# Substitutions in a minibinder against a DUF721 domain-containing protein

The starting design was an 88-residue helical minibinder, set against a DUF721 domain-containing protein from Ignavibacteria. Every structure and binding effect described here was predicted by computation, not measured.

Target: MPEDIKSIGDIINNDPVFSNLRNVMQQSDVVIEFIKIFPDLLKIASAVKVEKKTLFLRVENSAWRSEIKFKEKIIIDKVNEYFKDDRIKAVRFVK

Starting design: SDELRAAALFLLREYGKLVPKYAKSFARLAKAVEETDNDEELERLFIYLLLLFKEIARKNPEAKKRLKALIRRYARVFRRYVRRYLRQ

The two are predicted to dock like this:
């Protein structure tokens, strides 16, 4: 008789029925965890969404937008290292 | 919280009605939801389920009707935990 208690994460990750839910999880986790990954960006940038492996940020200050754009590869690398997969491949801005 | 758990279970039941072929998978997830003591895990799962349901509701009128019923029934949970995620 199986005595193992399956976590919510284990059930979702191991059942092919939940592939769309897994996609939603992976995209929204970037948004939810953004400030944990980049605490220095608190009050500077807000993560809005991930679509097609593109992270969309809202950054109202144009000098900070330029700085973040210049560091795009660093941001991509840190996000993907945090999640240990190829979660995003680009950063773009929304108004 | 008990209200958040109830809302997550309601959503899983609504998914089972929309996709009866996968009812066993949703039931297993519901059992894990009933048994977890981790409120952060519950909150995250509820947000994920709502985001997925919203995506389905864009193109499925029956799902849209069920989403409206969910928001009406669990308005306090929606307002407290999820409203900012659904506006995006």
């Amino acid at each position: 008789m199986p005595e193992d208690i399956k976590s919510i994460g284990d059930i979702i990750n191991n059942d092919p029925v939940f592939s769309n839910l897994r996609n939603v999880m992976q995209q929204s986790d970037v948004v939810i965890e953004f400030i944990k990954i980049f605490p220095d960006l608190l009050k500077i940038a807000s993560a809005v969404k991930v679509e097609k492996k593109t992270l969309f940020l809202r950054v109202e200050n144009s000098a900070w937008r330029s700085e973040i754009k210049f560091k795009e590869k660093i941001i991509i690398d840190k996000v993907n290292e945090y999640f240990k997969d190829d979660r995003i491949k680009a950063v773009r801005f929304v108004k | 919280s008990d209200e958040l758990r109830a809302a997550a279970l309601f959503l899983l039941r609504e998914y089972g009605k929309l996709v009866p072929k996968y009812a066993k998978s949703f039931a297993r997830l519901a059992k894990a939801v009933e048994e977890t003591d981790n409120d952060e895990e519950l909150e995250r799962l509820f947000i994920y389920l709502l985001l997925l349901f919203k995506e389905i509701a864009r193109k499925n009128p029956e799902a849209k009707k069920r989403l409206k019923a969910l928001i009406r029934r669990y308005a306090r949970v929606f307002r407290r935990y999820v409203r900012r995620y659904l506006r995006q």

The binder sat on the target mainly through helices 2 and 3. Helix 2 covered a hydrophobic patch formed by target I8, I11, I12 and F18, with D15 at its edge. Helix 3 ran along target L21, V24 and M25 and reached the acidic D29 and E33. Each variant was made from the best design so far, called the working design, and compared with it.

## S25→G + L29→I

On binder helix 2, S25 hydrogen-bonded to target D15 and touched V17 and F18, while L29 lay against I8, I11, I12 and F18. The pair is worth a look because it severely impaired predicted binding.

No reliable bound arrangement emerged, and the starting design stayed. Glycine and β-branched isoleucine both favor helices less than the residues they replaced, so either could have contributed.

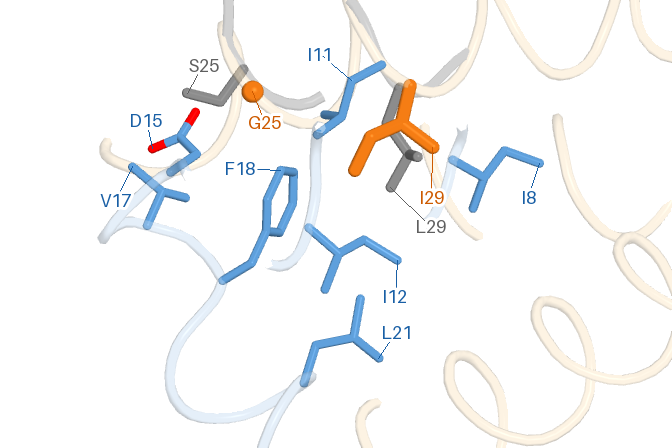
S25→G + L29→I overlaid on the earlier pose near target I8, I11, I12, D15 and F18, with old side chains gray, new ones orange and target residues blue. Dashes in these pictures mark polar contacts in a single prediction; only those that persist from model to model count as bonds in the text.

## F26→Y + E35→R

Also on helix 2, F26 touched target F18, and E35 had no steady target contact. These substitutions likely made a better binder, and both were carried forward.

Y26 kept the F18 contact, and R35 hydrogen-bonded to the backbone of target K6. Arginine's long reach and hydrogen-bond donors plausibly suited that loop, although the two effects were not separated.

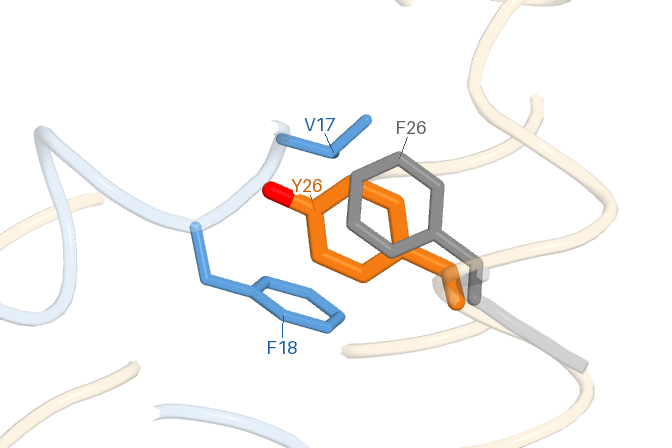
F26→Y beside target V17 and F18.

## L29→I + L45→A

Binder L29 covered the hydrophobic patch, and L45 on helix 3 touched target I8. The predicted binding outcome, against the working design, was a loss.

I29 retained only F18, while A45 still reached I8. Binder T36 lost I8, E41 gained a hydrogen bond to its backbone, I47 met target I32, and E40 approached the like-charged target E33. Thinner coverage of the patch probably outweighed the additions.

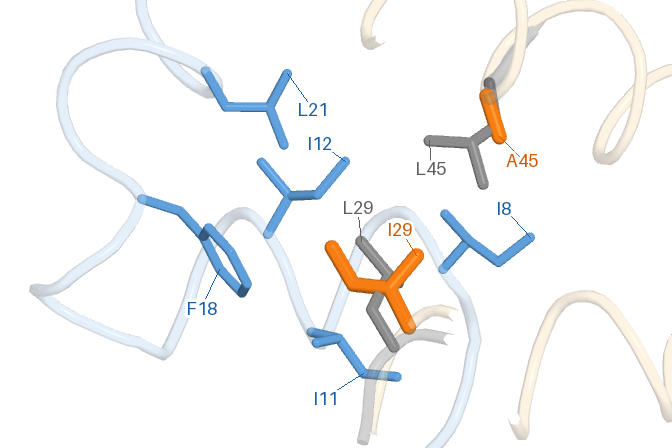
L29→I + L45→A with target I8, I11, I12, F18 and L21.

## L29→V + R35→W

This variant shortened the leucine over the hydrophobic patch and replaced the arginine bonded to the backbone of target K6. The computed verdict was a large loss.

The binder could not be placed with confidence. Valine may have underfilled the patch, and tryptophan may have been too rigid to follow the target loop.

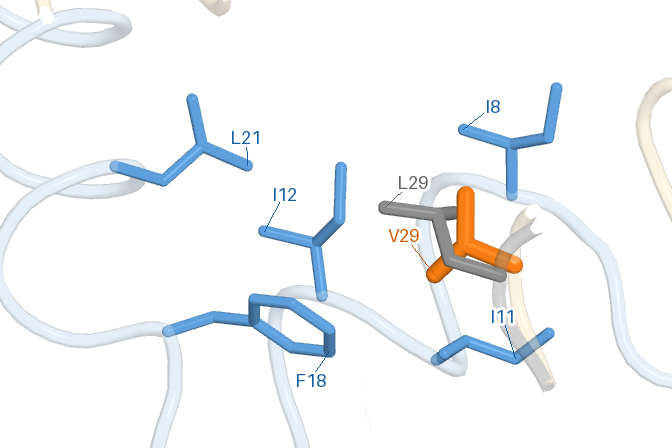
L29→V overlaid on the earlier pose, with target I8, I11, I12 and F18.

## L29→R + Y48→D

Binder L29 sat among nonpolar side chains, and Y48 on helix 3 touched target M25 and hydrogen-bonded to D29. Predicted affinity after these substitutions was sharply reduced.

There was no dependable complex to inspect. Both charges looked unfavorable, with arginine facing a hydrophobic surface and aspartate facing the acidic D29.

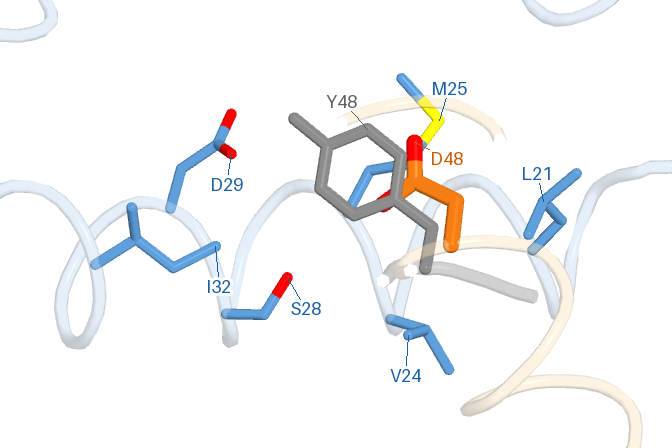
Y48→D overlaid on the earlier pose, near target M25, S28 and D29.

## L29→W + R44→Y

Binder L29 filled the hydrophobic patch, while R44 on helix 3 formed salt bridges with target D29 and E33 and touched I32. This pair deserves a look because it greatly weakened modelled binding.

No convincing pose was found. Tryptophan may have crowded the patch, and neutral tyrosine could not have replaced the salt bridges.

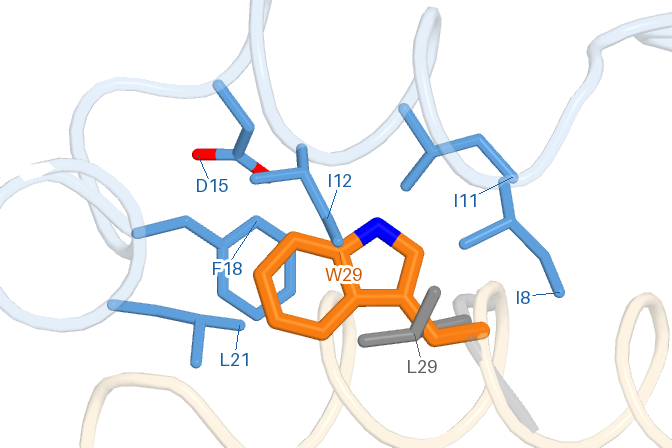
L29→W overlaid on the earlier pose, among target I8, I11, I12 and F18.

## R35→E + L52→Y

Binder R35 bonded to the backbone of target K6, and L52 on helix 3 rested against N20, L21 and V24. The result was likely a poorer binder than the working design.

E35 only grazed target I5. Y52 kept the leucine's contacts and added a hydrogen bond to N20, but binder L51 lost V24. The new bond apparently did not make up for the lost contacts.

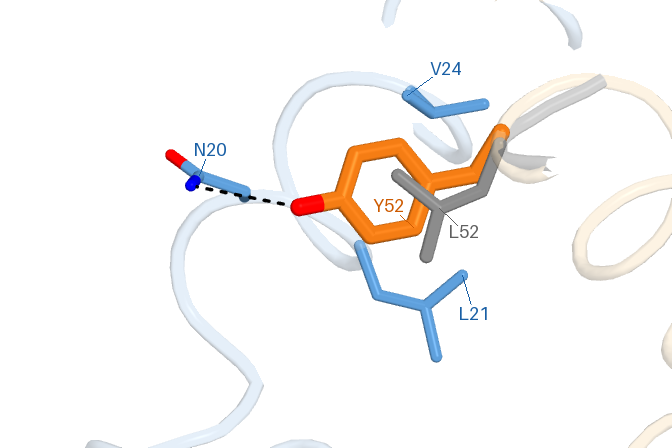
L52→Y against target N20, L21 and V24.

## R44→A + L52→F

Binder R44 paired with target D29 and E33, and L52 contacted N20, L21 and V24. Relative to the working design, the predicted outcome was a heavy loss.

The binder's placement became uncertain. Removing the positive charge opposite the acidic pair was a plausible cause, though this variant could not exclude the larger ring at 52.

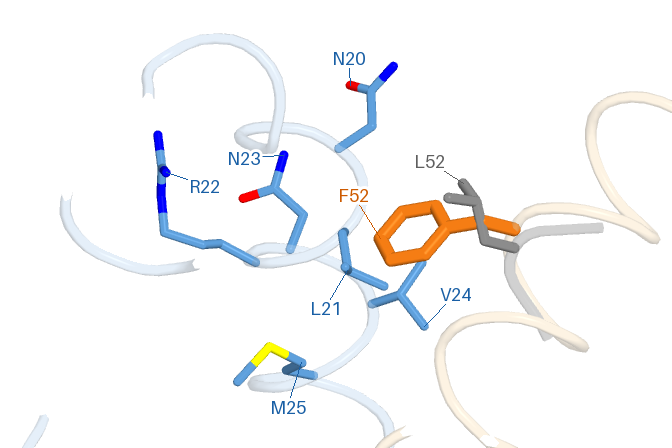
L52→F overlaid on the earlier pose, near target N20, L21 and V24.

## Y26→F + L45→F

Binder Y26 touched target F18, and L45 touched I8. The computed verdict was neutral, and neither substitution was kept.

F26 held F18, and F45 reached both I8 and I12. Binder E41 gained a hydrogen bond to the I8 backbone, but L29 lost I12, T36 lost I8, and R35 lost its bond to K6. The gains and losses may simply have cancelled.

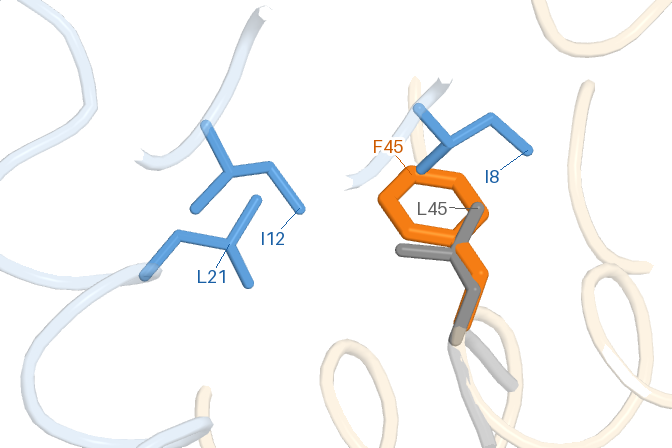
L45→F beside target I8, I12 and L21.

## L29→M + Y48→R

Binder L29 spanned the hydrophobic patch, and Y48 lay on target M25 while bonding to D29. Expected affinity fell steeply.

No trustworthy pose remained to explain why. Methionine is nonpolar and arginine could in principle pair with D29, but these flexible chains may have lacked the shapes the surface needed.

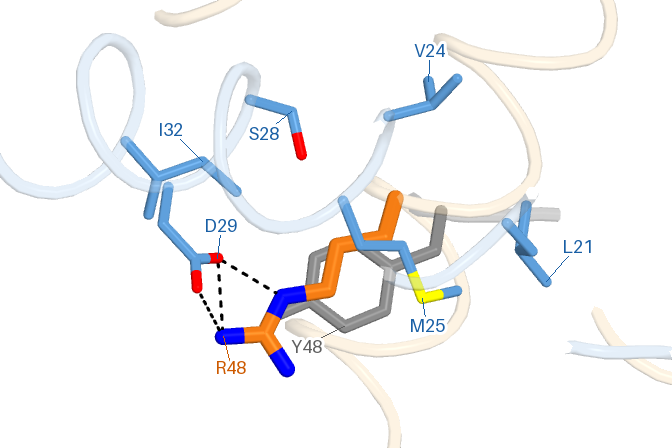
Y48→R with target V24, M25, S28 and D29.

## D39→E + I71→E

Neither D39 on binder helix 3 nor I71 on helix 4 made steady contact with the target. The pair is worth a look because it improved predicted binding, and both substitutions joined the working design.

Neither glutamate made steady target contact either, so the contacts did not explain the gain. An effect on the binder's own fold or charge was possible, since glutamate favors helices more than aspartate does.

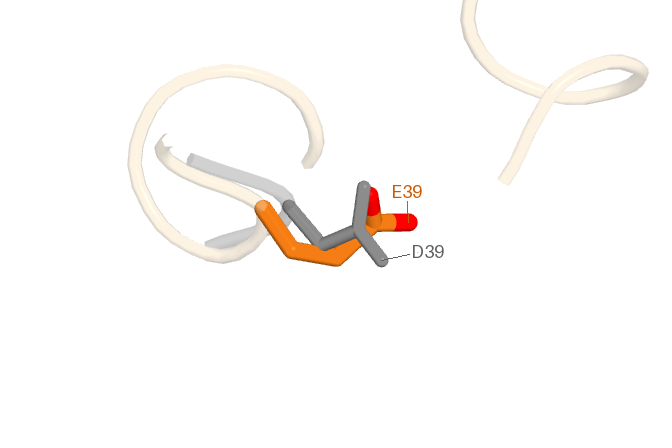
D39→E, with no target residue close enough to be drawn.

## T36→D + Y48→M

T36, in a binder loop, touched target I8, and Y48 contacted M25 and hydrogen-bonded to D29. This was likely a much poorer binder than the working design.

D36 still touched I8, and M48 lay against V24, M25 and S28 without bonding to D29. Binder R44 lost its E33 salt bridge and bonded to the M25 backbone, while L29 lost I12. Weaker pairing with the acidic residues, or a charge beside I8, could have been responsible.

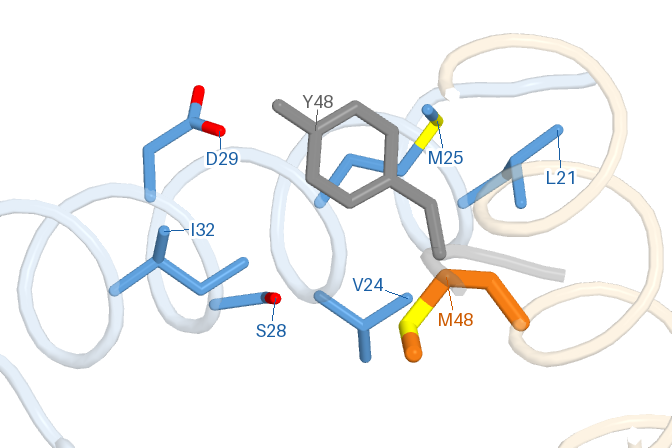
Y48→M near target V24, M25, S28 and D29.

## L29→F + E41→A

Binder L29 contacted target I8, I11, I12 and F18, and E41 on helix 3 touched I8. Compared with the working design, the modelled outcome was a large loss.

The binder shifted, leaving F29 on I12 alone and A41 without a steady partner. Binder S25, R28 and A32 lost their contacts with F18, I11 and I8, respectively. The ring may not have fitted the leucine's space, though truncating E41 could also have mattered.

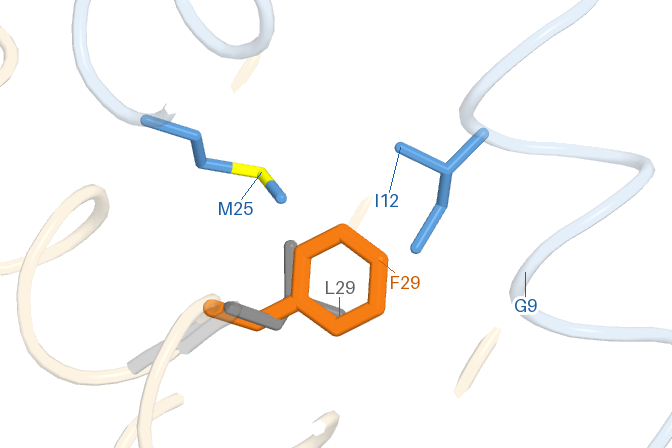
L29→F with the old binder overlaid on the new pose, near target G9, I12 and M25.

## L51→V + L52→F

On helix 3, L51 touched target V24, and L52 touched N20, L21 and V24. The predicted verdict was neutral, so the working design stayed.

Both new side chains kept those contacts, and binder Y26 picked up target V17. This area seemed to accept nonpolar residues of different sizes.

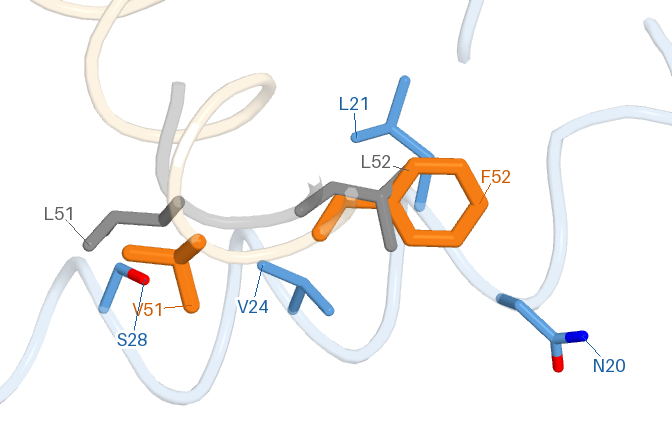
L51→V + L52→F with target N20, L21, V24 and S28.

## L52→F + I56→E

Binder L52 lay against target N20, L21 and V24, whereas I56, a turn farther along, had no steady target contact. Predicted affinity was essentially unchanged, and the pair was not adopted.

F52 preserved the leucine's contacts, E56 stayed off the interface, and Y26 again reached target V17. The larger ring apparently offered little extra.

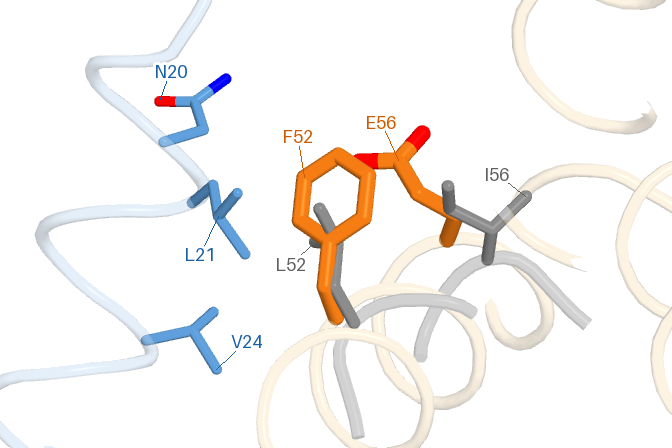
L52→F + I56→E with target N20, L21 and V24.

## R44→E + L52→F

Binder R44 bridged target D29 and E33 near the like-charged K36, and L52 touched N20, L21 and V24. This variant merits a look because it strongly impaired predicted binding.

Binder E44 and E40 formed salt bridges with target K36, but the bridges to D29 and E33 disappeared. Y48 lost its D29 hydrogen bond, and L51 lost V24. Since F52 kept its contacts and had appeared in two neutral variants, the charge reversal was the likelier cause.

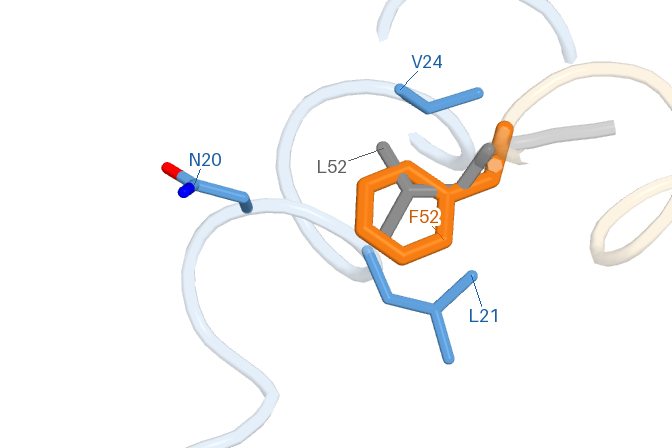
L52→F beside target N20, L21 and V24.

## R28→Y + Y48→H

R28 on binder helix 2 touched target I11 and formed a salt bridge with D15, while Y48 contacted M25 and D29. Together the substitutions likely made a far poorer binder.

Y28 kept I11 but gave up the salt bridge, and binder A32 lost I8. H48 touched M25 and hydrogen-bonded to both S28 and D29. The extra bond apparently could not offset the missing charge pair, the smaller ring at 48, or both.

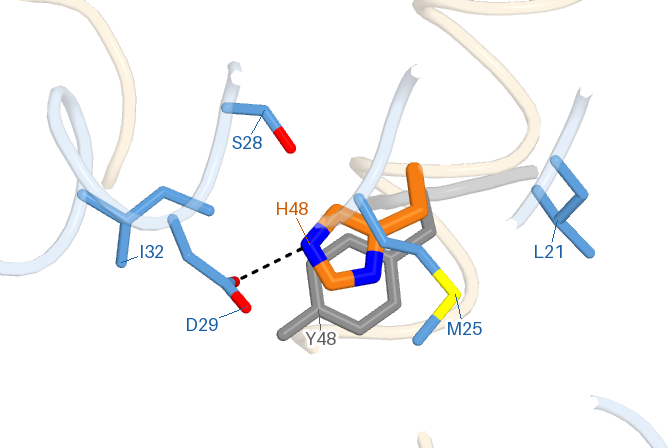
Y48→H near target M25, S28 and D29.

## The resulting design

The best design overall carried F26→Y + E35→R + D39→E + I71→E. It was predicted to bind far better than the starting design, with a confidently modelled interface in which binder R35 bonded to the backbones of target D4 and K6.

Final design: SDELRAAALFLLREYGKLVPKYAKSYARLAKAVERTDNEEELERLFIYLLLLFKEIARKNPEAKKRLKALERRYARVFRRYVRRYLRQ

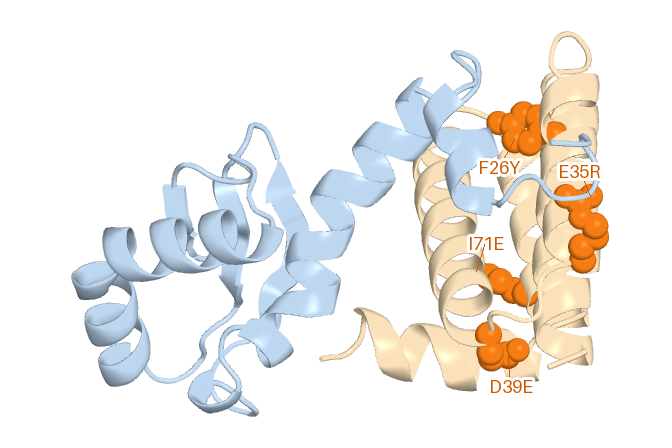
The whole final complex, with the target pale blue, the binder pale orange and the side chains changed from the start as orange spheres.

## What this target wants from a binder

The predictions favored leucine at binder position 29, over target I8, I11, I12 and F18. Every variant that replaced it fared worse, although each also carried a second substitution. With the same caveat, they favored arginine at 44 opposite D29 and E33, tyrosine at 48 against M25 and D29, and S25 and R28 beside D15.

Toward the edges, the predictions supported arginine at 35 reaching the target's loop backbone, and an aromatic residue at 26 against F18. Positions 45, 51 and 52 tolerated some nonpolar alternatives without benefit.

The predictions argued against resizing or charging position 29, placing acidic residues opposite target D29, and giving up the existing salt bridges. New hydrogen bonds or charge pairs did not rescue variants that disturbed these central contacts.